# Design review: a minibinder on the strand edge of CheW

A tyrosine marks this site on CheW, a chemotaxis protein from Bacillota. It sits on a strand and offers a partner both its ring and its backbone.

The CheW sequence is: MSKAMQNSQELQIVVFQLAEQVYGIDINSVYEIIRMENITKIPRAPHFVEGVINLRGRIIPVIDLSRRFGLEQKQRTQACRIIIVEVAGQTVGMIVDSVQEVLRLPLAGIEPPPPVVHGIDAAYLRGIAILEERLIILLDQDKILLEEEKAQLLQADIAGSQV

The starting 77-residue minibinder is: RRRIKELMREAFEEFARENGLDDEERDELLRAFDDFFDYMDEDLDIYIFTVERRGMRYLFYYQKGEPFFEVRPLPRR

Structure prediction before any mutation:
């Protein structure tokens, strides 16, 4: 008798780079990846908010993940991308240094993060994984922004819509 | 040499047949797909794009010369 199909106990992620480290985010939260666009600055926005973009008629706030995590800012190259994701019911663009690939990770291979991973507090992380000798720092999109930061992004979105 | 857009369209047509999409569903998804590619250059190494319709989330991505198509239910909200 055939066993019930083993549903994948996998996490499908988008792998990207910030500074010298490799990160992943659940592809279920990703809408699309675009190349860098002109970003309209918003006066008095939080430091991690780069501004807004117009994506096919939608005004979307864009954040700089390196700045959000307190990482050293590097000069942007043509490899930079904006990952359009859903964060707590809001559509947000995230600037990353490059996008490398889509991978499937076994859930069993995801370990709890140590308290700090390369300067990033474990509170922002889903876990860590090692695949083919590569360390992948897994972000939890629901944890990378505090409630007040989510409110600040909503205000930035509204301000951008008024221009 | 075939363009990435053509490769993804061909893979999508096969996906649509294998999953029994009717003509309206197929045309809706193709239109969203074409709008995505018209917005972006075809010289990227990786493409990821999603379409949501009728409670379903369609995931399209292309990497390392291969297209991928997946469908998942949207959470209710």
């Amino acid at each position: 008798m055939s066993k019930a199909m083993q549903n994948s106990q996998e996490l499908q992620i988008v792998v990207f780079q910030l500074a010298e480290q490799v990160y992943g985010i659940d592809i279920n939260s990703v809408y699309e990846i675009i190349r860098m666009e002109n970003i309209t600055k918003i006066p008095r926005a939080p430091h991690f908010v780069e501004g807004v973009i117009n994506l096919r008629g939608r005004i979307i706030p864009v954040i700089d993940l390196s700045r959000r995590f307190g990482l050293e800012q590097k000069q942007r190259t043509q490899a930079c991308r904006i990952i359009i994701v859903e964060v707590a019911g809001q559509t947000v663009g995230m600037i990353v240094d490059s996008v490398q690939e889509v991978l499937r990770l076994p859930l069993a291979g995801i370990e709890p993060p140590p308290p700090v991973v390369h300067g990033i507090d474990a509170a922002y992380l889903r876990g860590i994984a090692i695949l083919e000798e590569r360390l992948i720092i897994l972000l939890d999109q629901d944890k990378i922004l505090l409630e007040e930061e989510k409110a600040q992004l909503l205000q930035a979105d509204i301000a951008g819509s008024q221009v | 040499r075939r363009r990435i857009k053509e490769l993804m369209r061909e893979a999508f047509e096969e996906f649509a047949r294998e999953n029994g999409l009717d003509d309206e569903e197929r045309d809706e998804l193709l239109r969203a797909f074409d709008d995505f590619f018209d917005y972006m250059d075809e010289d990227l190494d990786i493409y990821i794009f999603t379409v949501e319709r009728r409670g379903m989330r369609y995931l399209f991505y292309y990497q390392k010369g291969e297209p991928f198509f997946e469908v998942r239910p949207l959470p209710r909200r």

That tyrosine is CheW Y31. The binder's first strand pairs with the backbone of target Y31 and I33, while its second helix lies against target E32, L55 and R56. Its second and third strands reach target Q12, I27, N28, V102 and R104.

All structures and outcomes here are model-based predictions, untested by experiment. Each variant is compared with its parent, the best design at that point.

## The second helix and the sheet's flank

Computationally, the binder carrying F36Y binds more favorably than its parent. Binder F36, on the second helix, rests against target E32. Tyrosine keeps that contact and adds a hydrogen bond to the backbone of target I33. The likely benefit is that the hydroxyl satisfies a backbone group without disturbing the ring's packing. F36Y is carried forward.

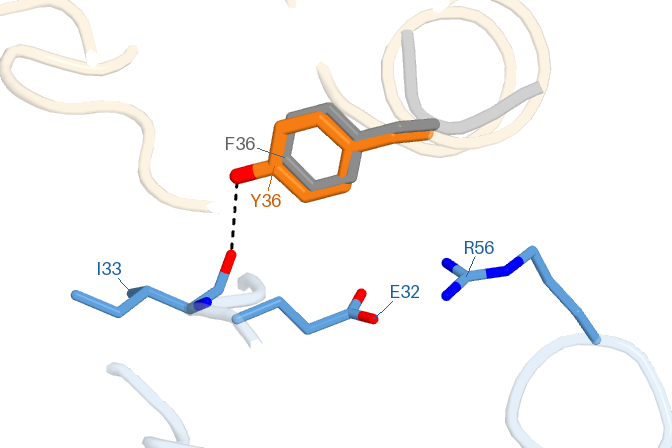
F36Y beside target E32, I33 and R56, with the old side chain in gray, the new one in orange and target residues in blue. In every panel, a dashed line is a polar contact in that particular model; a bond that most other predictions lack is treated as absent in the text.

For I46F + Q63W, the prediction against the parent comes out far worse. Binder I46, in the loop before the first strand, lies against target V99 and E101. Binder Q63, on the second strand, touches target V102 and hydrogen-bonds to its backbone. The variant cannot be placed reliably on CheW, so its new contacts are unknown. Two large rings may crowd this flank, but the pair does not separate their effects. The parent stays.

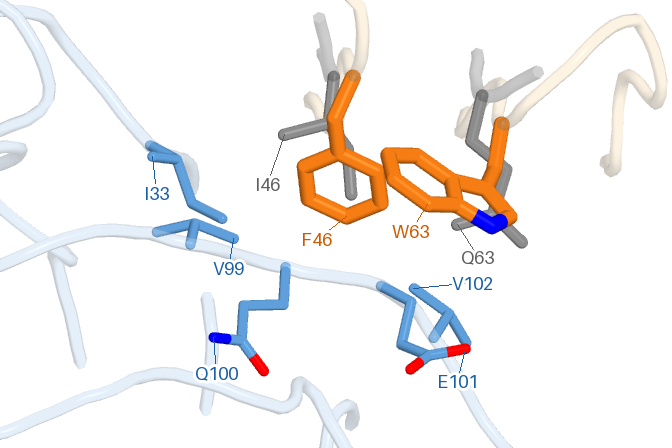
I46F + Q63W with target I33, V99, Q100, E101 and V102.

## Across the binder's sheet

Once T50I is introduced, the modelled interaction weakens sharply. Binder T50, on the first strand, pairs backbone to backbone with target Y31, packs against it and makes a further hydrogen bond to its backbone. Isoleucine keeps the pairing and packing but loses that extra bond, while binder R57 gains one to the backbone of target N28. The missing hydroxyl need not be the cause, since a bulkier branched side chain may simply fit poorly here. The swap is dropped.

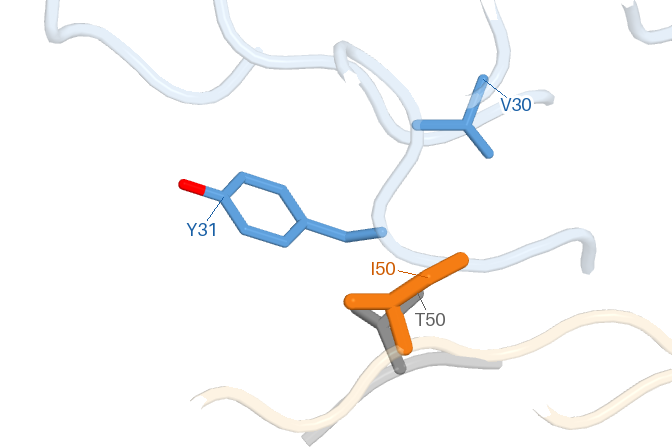
T50I next to target V30 and Y31.

With E70Y, the predicted association deteriorates greatly. Binder E70, on the third strand, hydrogen-bonds to target Q12 and forms a salt bridge with target R104. Tyrosine offers only a hydrogen bond to that arginine. Other contacts shift too, with binder I48 leaving target V102 and binder Y61 reaching target I27. A carboxylate probably suits this spot because it serves both polar partners and offsets the positive charge of nearby binder R72. Glutamate is retained.

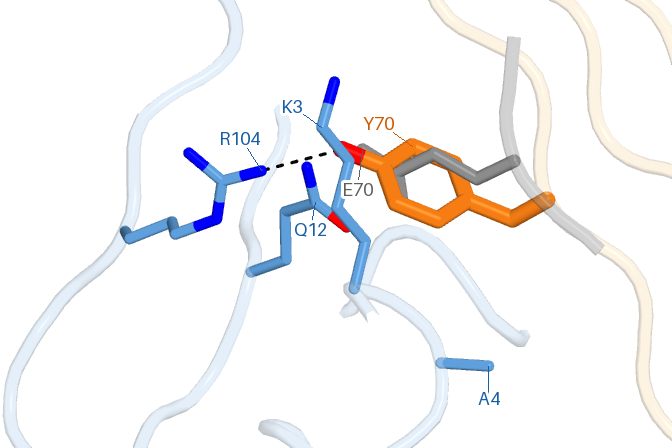
E70Y with target K3, A4, Q12 and R104.

On evaluation, I48H + R77K is predicted to bind far more weakly than the parent. Binder I48, on the first strand, sits among target V14, I33 and V102. Histidine keeps the backbone pairing with target I33 but now touches target I27, V30 and I33, and binder R57 trades its bonds to the backbone of target I27 and V30 for one to target N28. At the binder's tail, R77 only grazes target E86, and lysine makes no lasting contact. A polar ring in a hydrophobic patch is a plausible cost, though neither swap is isolated. Neither is kept.

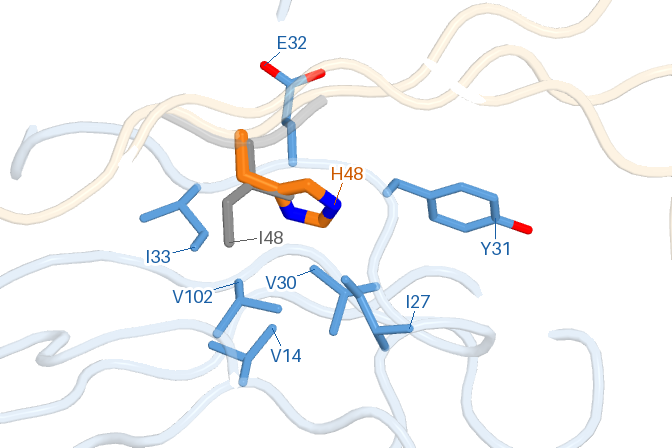
I48H among target V14, I27, V30, I33 and V102.

In the computation, the binder carrying R57T + Q63L binds much less favorably than the parent. Both positions are on the second strand, where binder R57 hydrogen-bonds to the backbone of target I27 and V30, and binder Q63 to that of target V102. No dependable bound arrangement emerges for the variant. Threonine is probably too short to replace the arginine, and leucine's side chain cannot hydrogen-bond, so either could contribute. The parent stands.

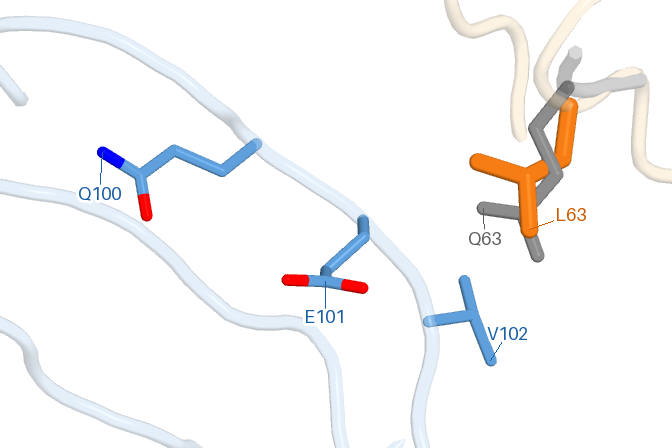
Q63L beside target Q100, E101 and V102.

Set against the parent, I48F + Q63W gives worse predicted binding. Binder F48 keeps the backbone pairing and spreads over target I27, V30, Y31, E32 and I33, giving up target V14 and V102. Binder W63 leans on target E101 and loses the glutamine's bond to the backbone of target V102. A salt bridge also appears between binder D45 and target R81. The lost backbone bond may outweigh the new contacts, but this pair alone cannot show that. Both swaps are set aside.

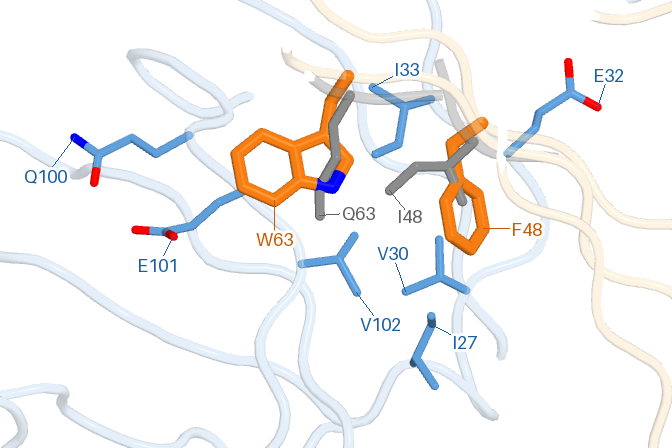
I48F + Q63W with target I27, V30, E32, I33, Q100, E101 and V102.

Once T50A + R72H is introduced, the computed interaction persists about unchanged. Binder A50 keeps the pairing and packing with target Y31, without threonine's additional hydrogen bond. On the third strand, binder R72 bonds to target Q12 and N28 but sits near the like charge of target R104, whereas histidine makes no sustained contact. These hydrogen bonds may be worth little, or relief from repulsion may balance their loss. The parent is unchanged.

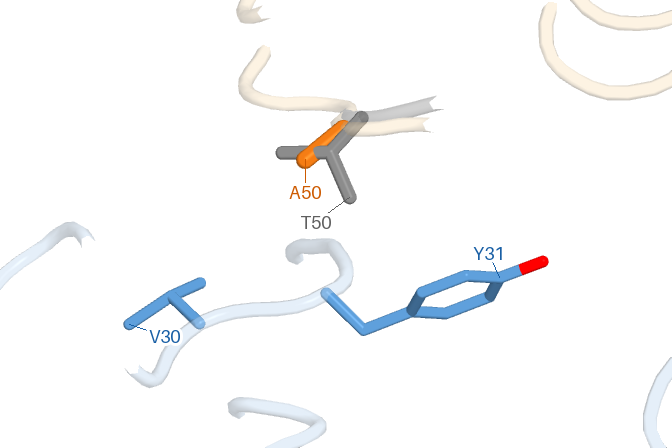
T50A next to target V30 and Y31.

With I48F + T50A, the predicted association improves. Binder F48 again exchanges isoleucine's contacts with target V14 and V102 for a broad footprint on target I27 and V30 through I33. Binder A50 stays paired with target Y31, and binder R57 gains a bond to the backbone of target N28.

Residues two apart on a strand point the same way, so a small alanine may leave room for the larger ring. Neither swap is tested alone, and the gain belongs to the pair. Both join F36Y in the new parent.

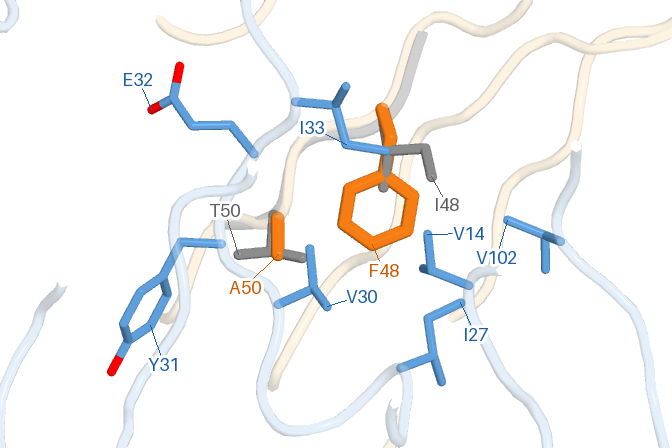
I48F + T50A with target V14, I27, V30, Y31, E32, I33 and V102.

## The outer loops

When evaluated, D22S + R76P is expected to bind about as strongly as the parent. Both binder positions lie in loops and have no persistent contact with CheW before or after the swaps, which probably explains the tolerance. Binder R57 loses its bond to the backbone of target N28 at no evident cost. The variant is not carried forward.

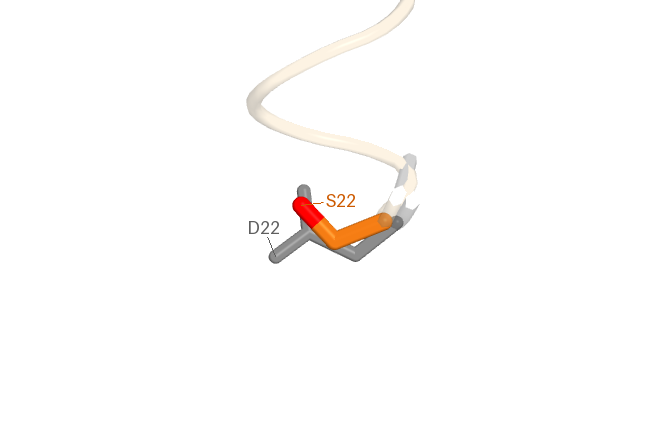
D22S on the binder, with no target residue close enough to be drawn.

## The strands and the adjoining helix

Computationally, the binder carrying Q63W binds far less favorably than the parent. Here binder Q63 touches target E101 and V102 and hydrogen-bonds to the latter's backbone. Tryptophan stays against target E101 but bonds to the backbone of target Q100 instead. Binder K64 loses its salt bridge with target E101, and binder Y61 its bond to target Q12.

This variant isolates the swap and suggests that the bulky ring disrupts a polar network that glutamine fits. It may also have burdened the earlier pairs containing it. Glutamine stays.

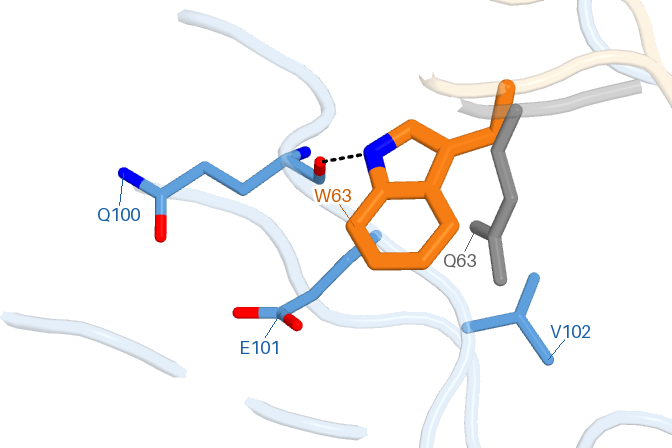
Q63W beside target Q100, E101 and V102.

For F49N + E52F, predicted binding is far worse than the parent's. On the first strand, binder N49 still touches target E32, as phenylalanine does, while binder F52 settles against target Y31, which glutamate only brushes. Nearby, binder Y39 loses its packing against target E37 and L55, and binder F48 loses target Y31. The ring of binder F49 may help support its neighbors, though the two swaps cannot be separated. Both are discarded.

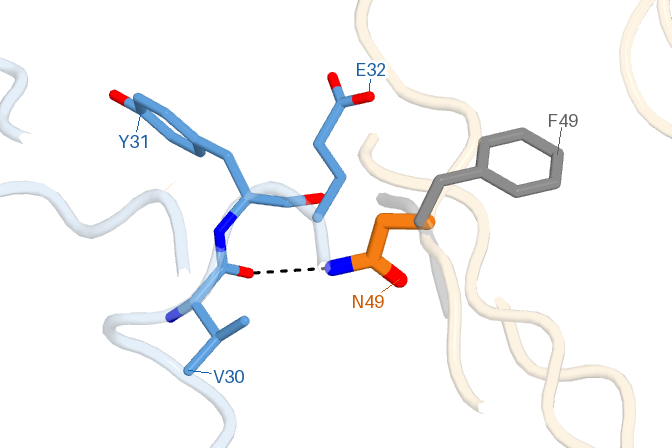
F49N with target V30, Y31 and E32.

Once F48K + R57K is introduced, the modelled interaction weakens severely. In the parent, binder F48 covers the patch around target I27 and I33, and binder R57 bonds to the backbone of target N28 and V30. The variant's placement is too uncertain to assign contacts. One lysine would bring charge to a largely hydrophobic surface, and the other lacks arginine's broad, flat array of hydrogen-bond donors. Either could be costly, and the parent is retained.

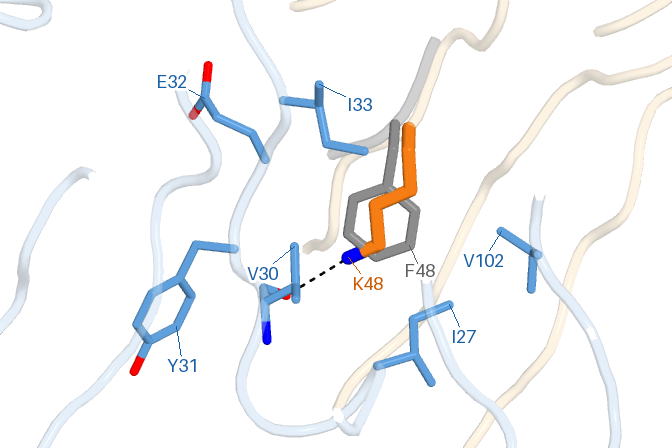
F48K with target I27, V30, Y31, E32, I33 and V102.

With Y39R + R57D, the computed association deteriorates steeply. Binder Y39, on the second helix, hydrogen-bonds to target E37 and lies against target E37, L55 and R56. Arginine keeps the backbone bond to target R35 and forms a salt bridge with target E37, but gives up the packing and brings positive charge near target R56. Binder D57 holds none of the original arginine's contacts. Lost packing, repulsion and lost backbone bonds could all contribute. Neither swap is kept.

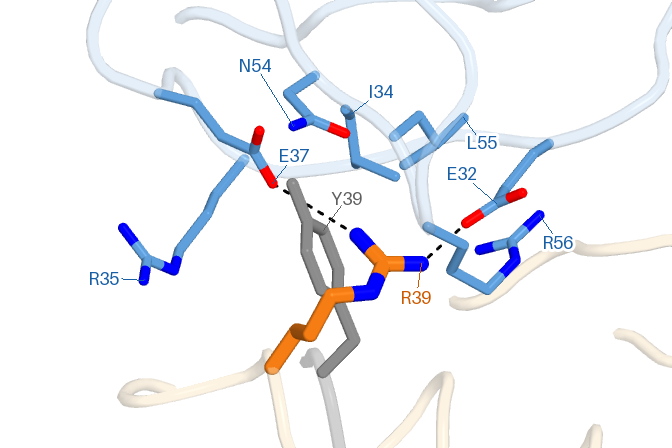
Y39R among target E32, I34, R35, E37, N54, L55 and R56.

## The margins of the interface

On evaluation, F69H is predicted to bind more weakly than the parent. Neither side chain at this third-strand position keeps contact with CheW. Binder R57 loses its bond to the backbone of target N28, but that also happens harmlessly with D22S + R76P, so the contacts do not explain the result. Phenylalanine may support the binder's own fold, and it stays.

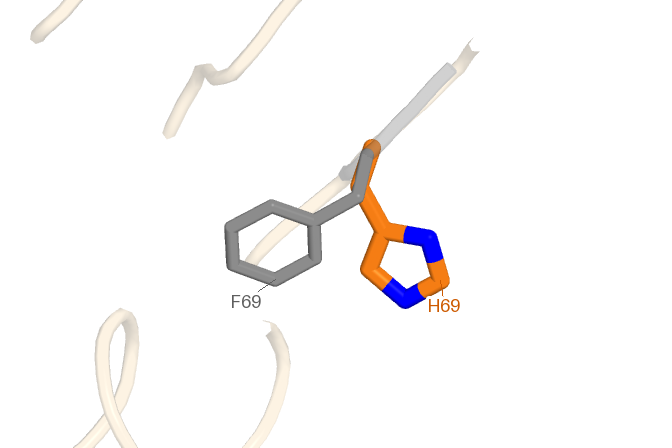
F69H on the binder, with no target residue near enough to be drawn.

In the model, the binder carrying L44P binds less favorably than the parent. Leucine and proline alike only skim target R81 from the loop before the first strand. Elsewhere, binder M40 loses contact with target I34, and binder Q63 with target E101. Proline's restricted backbone may reshape the loop and shift these contacts. The swap is dropped.

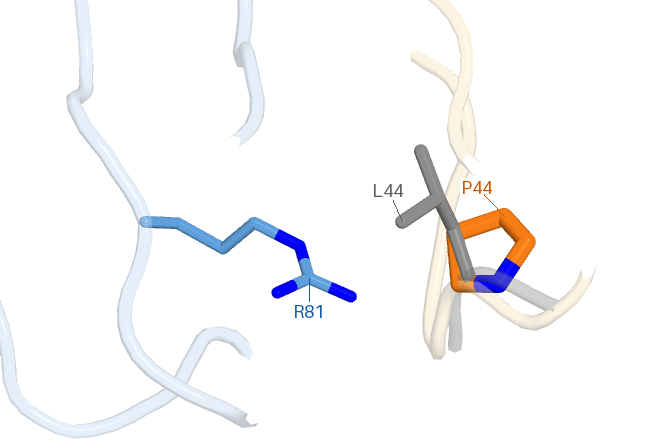
L44P near target R81.

## The interface as a whole

The best design overall is F36Y + I48F + T50A. It is predicted to bind better than the starting design, and its interface is modelled with confidence.

Its sequence is: RRRIKELMREAFEEFARENGLDDEERDELLRAFDDYFDYMDEDLDIYFFAVERRGMRYLFYYQKGEPFFEVRPLPRR

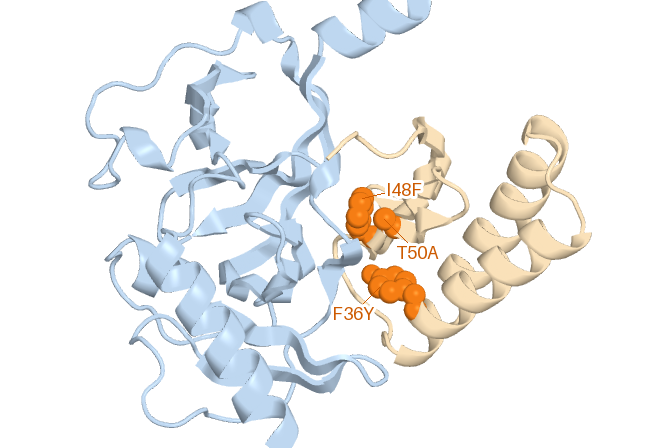
The whole final complex, with CheW in pale blue, the binder in pale orange and the side chains that differ from the start as orange spheres.

The predictions favor a binder strand paired with the backbone of CheW Y31 and I33, carrying phenylalanine at binder position 48 together with a small alanine at 50. On the binder's helix, they favor tyrosine at 36 to reach the backbone of target I33. They also support keeping the rings of binder Y39, against target E37, L55 and R56, and binder F49, against target E32, though that evidence comes from paired swaps.

Around this center, the favored side chains are polar. Binder Q63 bonds to the backbone of target V102, beside the salt bridge from binder K64 to target E101, and acidic binder E70 serves target Q12 and R104. Binder R57 reaches the backbone of target N28 and V30, and every variant replacing it fares far worse, although each carries a second swap.

The predictions argue against isoleucine at binder position 50, tryptophan at 63, tyrosine at 70 and, less directly, polar or charged side chains at 48. They also favor leaving binder L44 and F69 in place, even though these residues make little or no contact with CheW.